The target is a PadR-like family transcriptional regulator from Eubacterium: MMIQQCKSCQGKNLERFIQPIILSILKQESEINGYAIIKKIGSYATFEGQSPDPTGVYRYLKQMAERGLIESSEAGRERRYSITPEGRHCLGNWRETLEEYQNRIRELCEELAQV

The starting design is an 83-residue minibinder: SKSIDEIEEEIVQEMENIVASGNGLSAKDRKKLEKALQDRKKSKNKDKRLNIIMNAILESPFSDPSIKEELLKLLSKLFKVAQ

Here is the predicted structure of the unmutated complex.
């Protein structure tokens, strides 16, 4: 039986990391529209040059704006996004969380190799 | 394989076909799609044009879900090529 079709066995649930990537993009560049954000997400190594589902990214943008992590403005026919001070703080927390995750994943890999 | 420009034109053609047919499209959704198509023509920046099209597709509730599903497939194709 081939395991490569088992989604739980592959552990490729990277959509949870879209939030810190959006915050990183908006920390580097303010007042950019949603199309540009989705395109830039695809440039991150996490996604190996493939953009995530646009519907999902738009849902994250809406939720993050509601939480005050980013703000939007309307300029003509274009909604543009920028990071807030709260979003910058949240991005800092993500860096710490991801570093801890990296250590825990390394430890787990070592434990799995023992059996 | 298709370029970003070719996929954009494919999306535009499909939006125009949906507007012309009227099937499963409320007057509100028709007006939104028509406005997006007009606004796209006015924009000289490619990223702004594609943003206009993307917003029209993603923010419209469409009374017929098959219309939205078809447009979303084309939009996903656009982003696969953009990378």
């Amino acid at each position: 039986m081939m395991i490569q079709q088992c989604k739980s066995c592959q552990g490729k649930n990277l959509e949870r990391f879209i939030q810190p990537i959006i915050l990183s993009i908006l920390k580097q560049e303010s007042e950019i529209n949603g199309y540009a954000i989705i395109k830039k997400i695809g440039s991150y190594a996490t996604f190996e040059g493939q953009s995530p589902d646009p519907t999902g990214v738009y849902r994250y943008l809406k939720q993050m704006a509601e939480r005050g992590l980013i703000e939007s403005s309307e300029a003509g026919r274009e909604r543009r996004y920028s990071i807030t001070p709260e979003g910058r703080h949240c991005l800092g927390n993500w860096r710490e969380t991801l570093e801890e995750y990296q250590n825990r994943i390394r430890e787990l890999c070592e434990e799995l190799a023992q059996v | 394989s298709k370029s970003i420009d070719e996929i954009e034109e494919e999306i535009v053609q499909e939006m125009e076909n949906i507007v012309a047919s009227g099937n499963g499209l409320s007057a509100k959704d028709r007006k939104k799609l028509e406005k997006a198509l007009q606004d796209r023509k006015k924009s000289k920046n490619k990223d702004k044009r594609l943003n206009i099209i993307m917003n029209a597709i993603l923010e419209s509730p469409f009374s017929d879900p098959s219309i939205k599903e078809e447009l979303l497939k084309l939009l996903s194709k656009l982003f696969k090529v953009a990378q």

The site centres on a patch of target helix formed by Y35, I38, P54 and Y58, with charged residues such as K39, R77, E78 and R79 around its edge. The binder covers it mainly with helices 3 and 4, while helix 2 reaches the target's R77 loop. All structures and effects here come from computation, not experiment. Each mutant is built on the working design, the best so far, and compared with it.

## D39Y/N51F

D39Y/N51F is predicted to weaken binding sharply. Beforehand, D39 on binder helix 2 forms a salt bridge with target R77, and N51 on helix 3 hydrogen-bonds to the backbone of target Y35. The mutant has no reliable pose, but exchanging these small polar groups for aromatic rings plausibly costs both interactions.

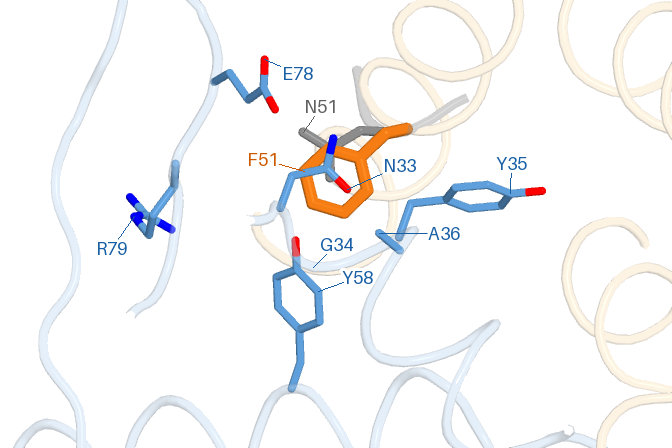
N51F overlaid on the earlier pose near target N33, Y35 and Y58, with the old side chain gray, the new one orange and target residues blue. In every panel, a dashed line is a polar contact in that particular model; only those that persist from model to model count as bonds in the text.

## K35D/Q83Y

With K35D/Q83Y, the modelled interaction gets weaker. Binder K35 starts beside the similarly charged target R77, and the terminal Q83 rests on target G42 and G49. An acid looks like a natural partner for R77, but the mutant's placement is uncertain, and neither mutation can be judged alone.

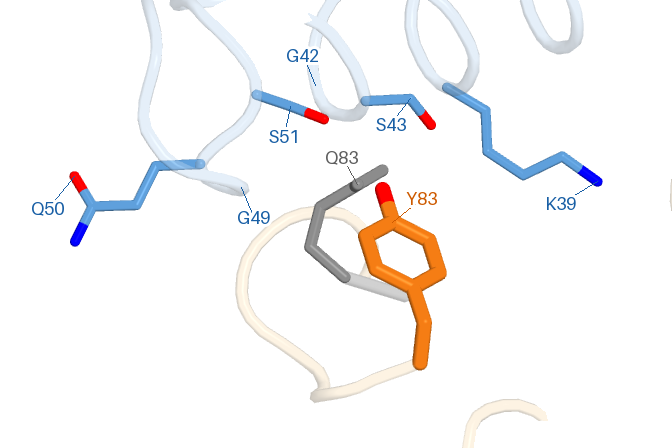
Q83Y superimposed on the earlier pose, beside target G42, G49 and S51.

## K35R/F79L

K35R/F79L weakens predicted binding. Binder R35 keeps a positive charge near target R77. On helix 4, L79 touches the same target residues as F79 did: Y35, I38 and P54. Leucine may fill this hydrophobic patch less fully than a ring, though the arginine could share the blame.

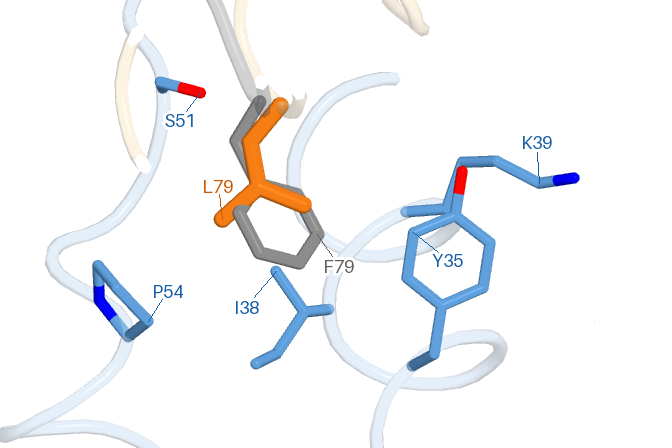
F79L among target Y35, I38 and P54.

## K48Y/N51V

K48Y/N51V makes the modelled interaction much weaker. On helix 3, K48 originally lies against target E78, near R80, and N51 bonds to the target backbone. No dependable complex emerges. Valine's side chain cannot make that hydrogen bond, which is one possible cause.

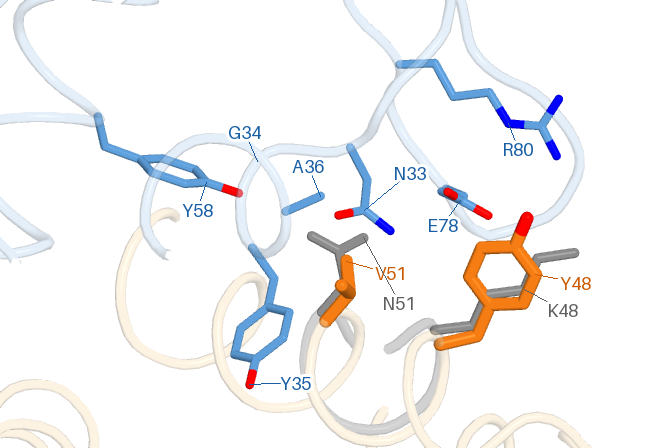
N51V and K48Y placed on the earlier pose, with target N33, Y35, E78 and R80.

## K35Y/M54Y

For K35Y/M54Y, predicted binding drops. The first mutation removes the positive charge beside target R77, while the second replaces a flexible helix 3 methionine nestled against target G34, Y35 and I38. A rigid tyrosine may fit that space poorly, but the new pose is too doubtful to say.

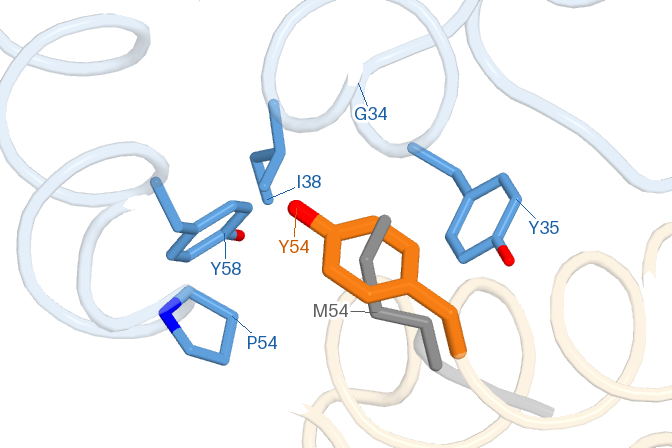
M54Y next to target G34, Y35, I38 and Y58.

## E59D/Q83M

E59D/Q83M leaves predicted binding about the same. The shorter acid on helix 3 retains the salt bridge to target R79 and hydrogen-bonds to target Y58, which E59 leaned on. Binder M83 stays on target G42 and trades G49 for S51 and P52. Both mutations seem tolerated, but neither is kept.

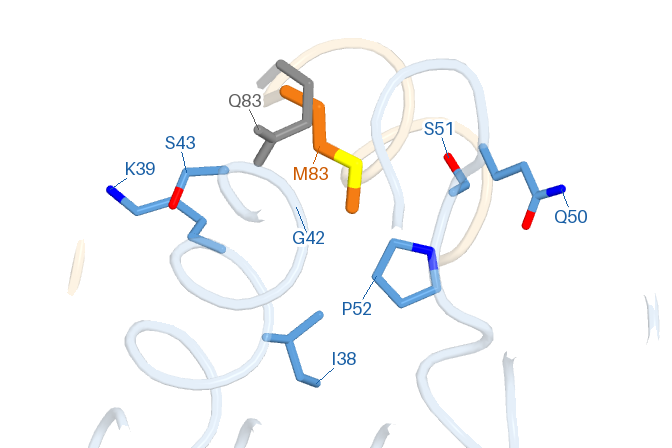
Q83M with target G42, S51 and P52.

## N55L/L72M

After N55L/L72M, the modelled interaction is essentially unchanged. On helix 3, L55 settles against target Y58, which N55 only grazed. On helix 4, L72 brushed target T55, and M72 is similarly peripheral to D53 and T55. The added hydrophobic contact brings no evident gain, so the starting sequence remains the working design.

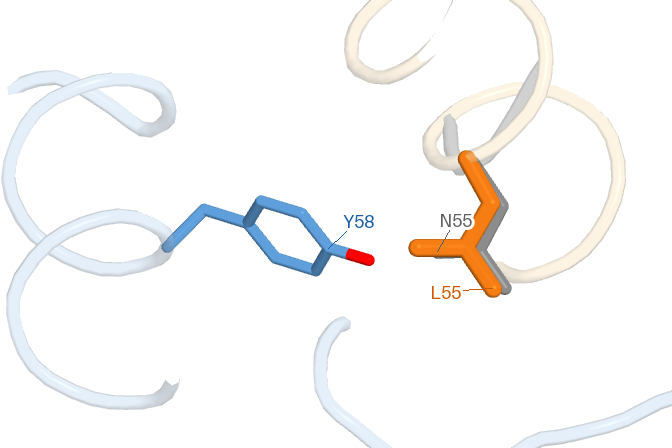
N55L beside target Y58.

## M54E/F79W

M54E/F79W is predicted to weaken binding greatly. Binder M54 and F79 both cover target Y35 and I38, and the mutant cannot be placed with confidence. Burying a charge on this nonpolar surface is probably costly, and the larger tryptophan may crowd it.

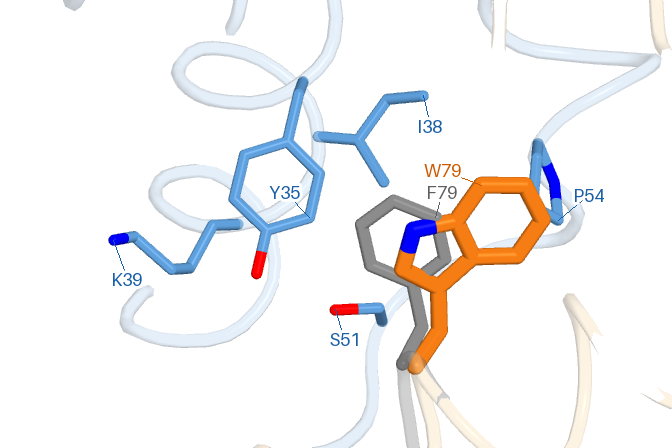
F79W overlaid on the earlier pose, near target Y35, I38 and P54.

## F79I/Q83F

F79I/Q83F brings a large loss in predicted binding. The original F79 covers the target's hydrophobic patch, with Q83 further out by target G42 and G49. The new contacts are unresolved, but a branched isoleucine may be a poor substitute for a flat ring, and a phenylalanine at the terminus does not rescue the pair.

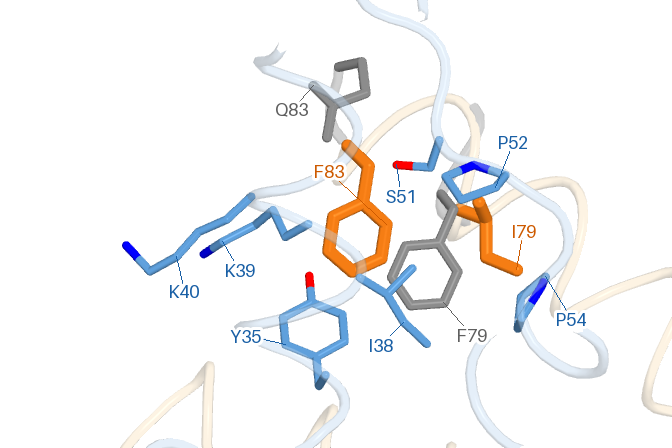
Q83F and F79I set on the earlier pose, with target Y35, I38, K39 and P54.

## D47W/K48H

With D47W/K48H, the modelled interaction gets far weaker. On helix 3, D47 normally touches target Y35 and pairs with target K39, while K48 sits against target E78. Tryptophan cannot supply that salt bridge, a likely cost, although the mutant gives no trustworthy pose to confirm it.

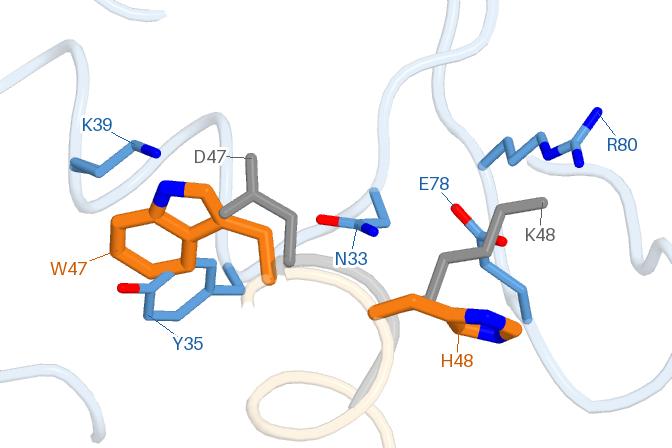
D47W and K48H superimposed on the earlier pose, near target Y35, K39 and E78.

## L50I/S76R

L50I/S76R is predicted to strengthen binding. On helix 3, I50 lies against target Y35 as leucine did. On helix 4, S76 hardly reached target P54, whereas the long, positive R76 forms a salt bridge with target D53. That new pairing is the likelier explanation, though it is not tested alone. Both mutations enter the working design.

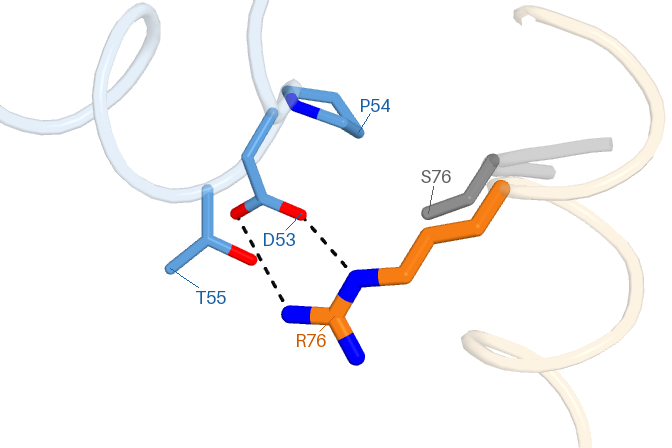
S76R alongside target D53, P54 and T55.

## K35R/L58K

K35R/L58K weakens the modelled interaction severely. Binder K35 has no consistent partner in the working design, but L58 on helix 3 rests on target P54 and Y58. The mutant's position is unclear, and a reasonable guess is that charged lysine suits those rings poorly.

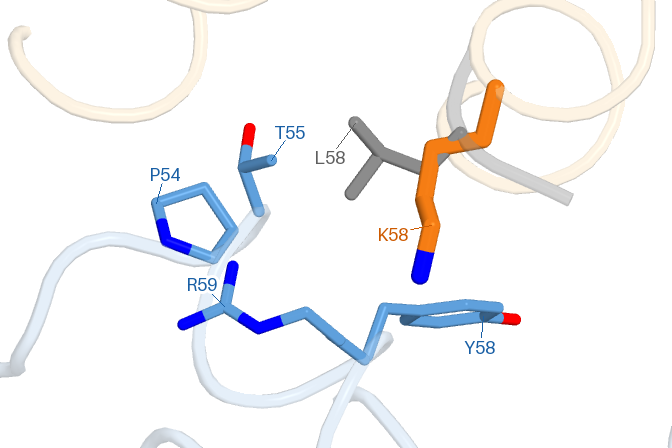
L58K placed on the earlier pose, by target P54, Y58 and R59.

## N51D/L75I

N51D/L75I makes the modelled interaction much stronger. Binder N51 hydrogen-bonded to the backbone of target G34 and Y35. D51 instead bonds to target Y58 and the backbone of R79, despite lying near the negative E78. On helix 4, I75 touches target P54 more lightly than leucine did.

The neighbours shift too: binder D47 gains a backbone hydrogen bond to target N33, binder I52 meets target R77 and E78, and binder M54 leaves target G34. This suggests that helix 3 reseats around a compact hydrogen-bond acceptor, though the gain belongs to the pair. Both mutations are carried forward.

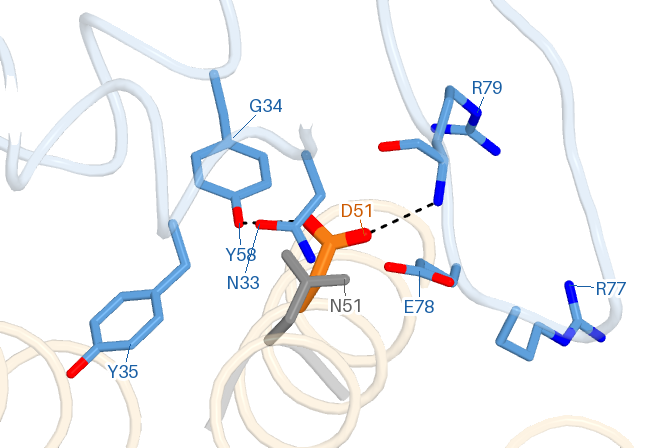
N51D surrounded by target N33, Y35, Y58, E78 and R79.

## I50W/I52Y

For I50W/I52Y, predicted binding falls steeply. W50 still touches target Y35, but Y52 keeps only target R77, where I52 also reached E78. Binder D51 loses target E78 and binder L72 loses target T55, although binder N55 gains a hydrogen bond to target R79. The bulky rings may push helix 3 out of its close fit.

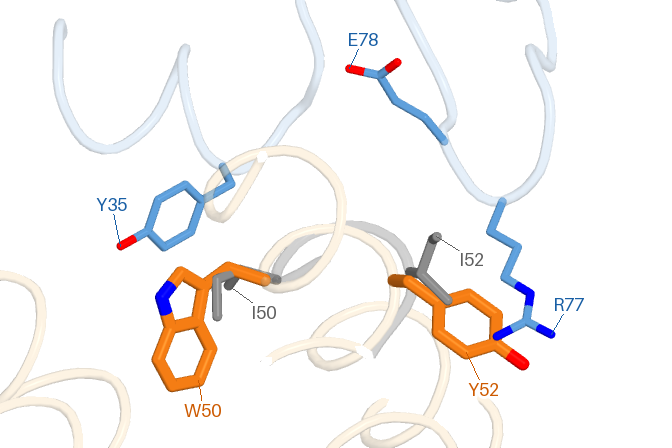
I52Y and I50W with target Y35, R77 and E78.

## R76H/F79W

R76H/F79W is expected to weaken binding substantially. H76 only skims target D53 and T55, giving up the salt bridge. W79 leaves target Y35 and I38 for S51 and P52, keeping P54 and bonding to the S51 backbone. Binder D51, L72 and L78 also lose contacts. The new hydrogen bond apparently cannot repay the lost charge pairing and packing.

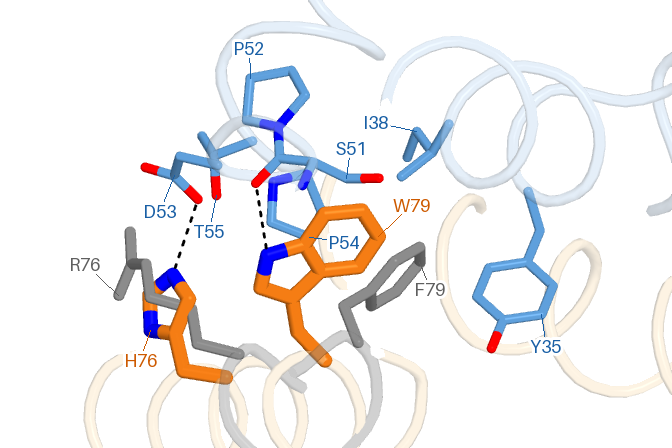
F79W and R76H near target Y35, S51, D53 and P54.

## D39E/L72I

With D39E/L72I, the modelled interaction gets stronger. The longer E39 on helix 2 lies against target G76 and R77, which D39 scarcely reached in the working design, and I72 keeps leucine's contact with target T55. Binder K35 returns near target R77, while binder L78 leaves target Y35. Extra reach may help, but the mutations are not separated. Both are kept.

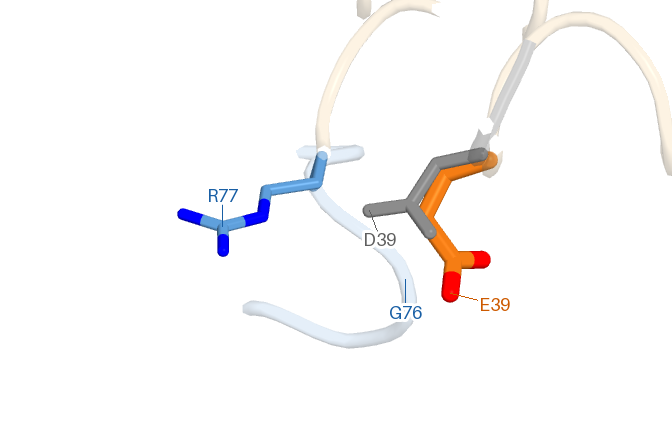
D39E beside target G76 and R77.

## What the target wants

The best design combines D39E/L50I/N51D/L72I/L75I/S76R and is predicted to bind much more strongly than the start: SKSIDEIEEEIVQEMENIVASGNGLSAKDRKKLEKALQERKKSKNKDKRIDIIMNAILESPFSDPSIKEELIKLIRKLFKVAQ

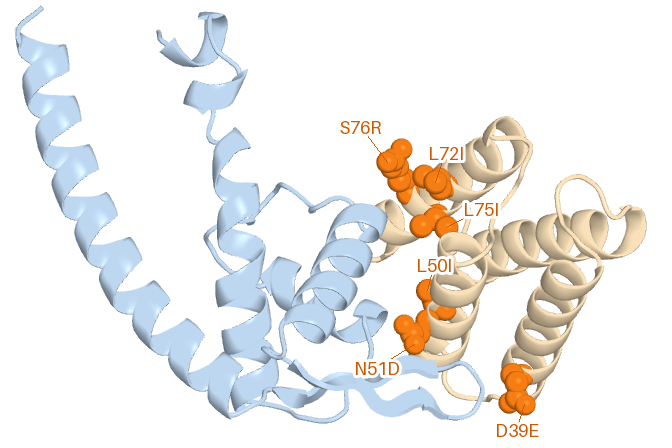
The final complex, with the target pale blue, the binder pale orange and side chains that differ from the start as orange spheres.

Because the mutations come in pairs, preferences at single positions are inferences. At the centre, the predictions favor hydrophobic binder residues of fitting size: I50 on target Y35, M54 and L58 around target Y58, and I72 and I75 by target T55 and P54. Phenylalanine looks best at binder position 79, over target Y35, I38 and P54, since every mutant replacing it fares worse.

Around this core, they favor a small polar residue at binder position 51, preferably aspartate, bonding to target Y58 and nearby backbone. They also favor complementary charges, with binder D47 facing target K39, either acid at 59 facing target R79, and R76 facing target D53, along with an E39 long enough to reach the target's R77 loop.

The predictions argue against charges at binder positions 54 and 58, nonpolar replacements at 51, and large aromatics added along helix 3.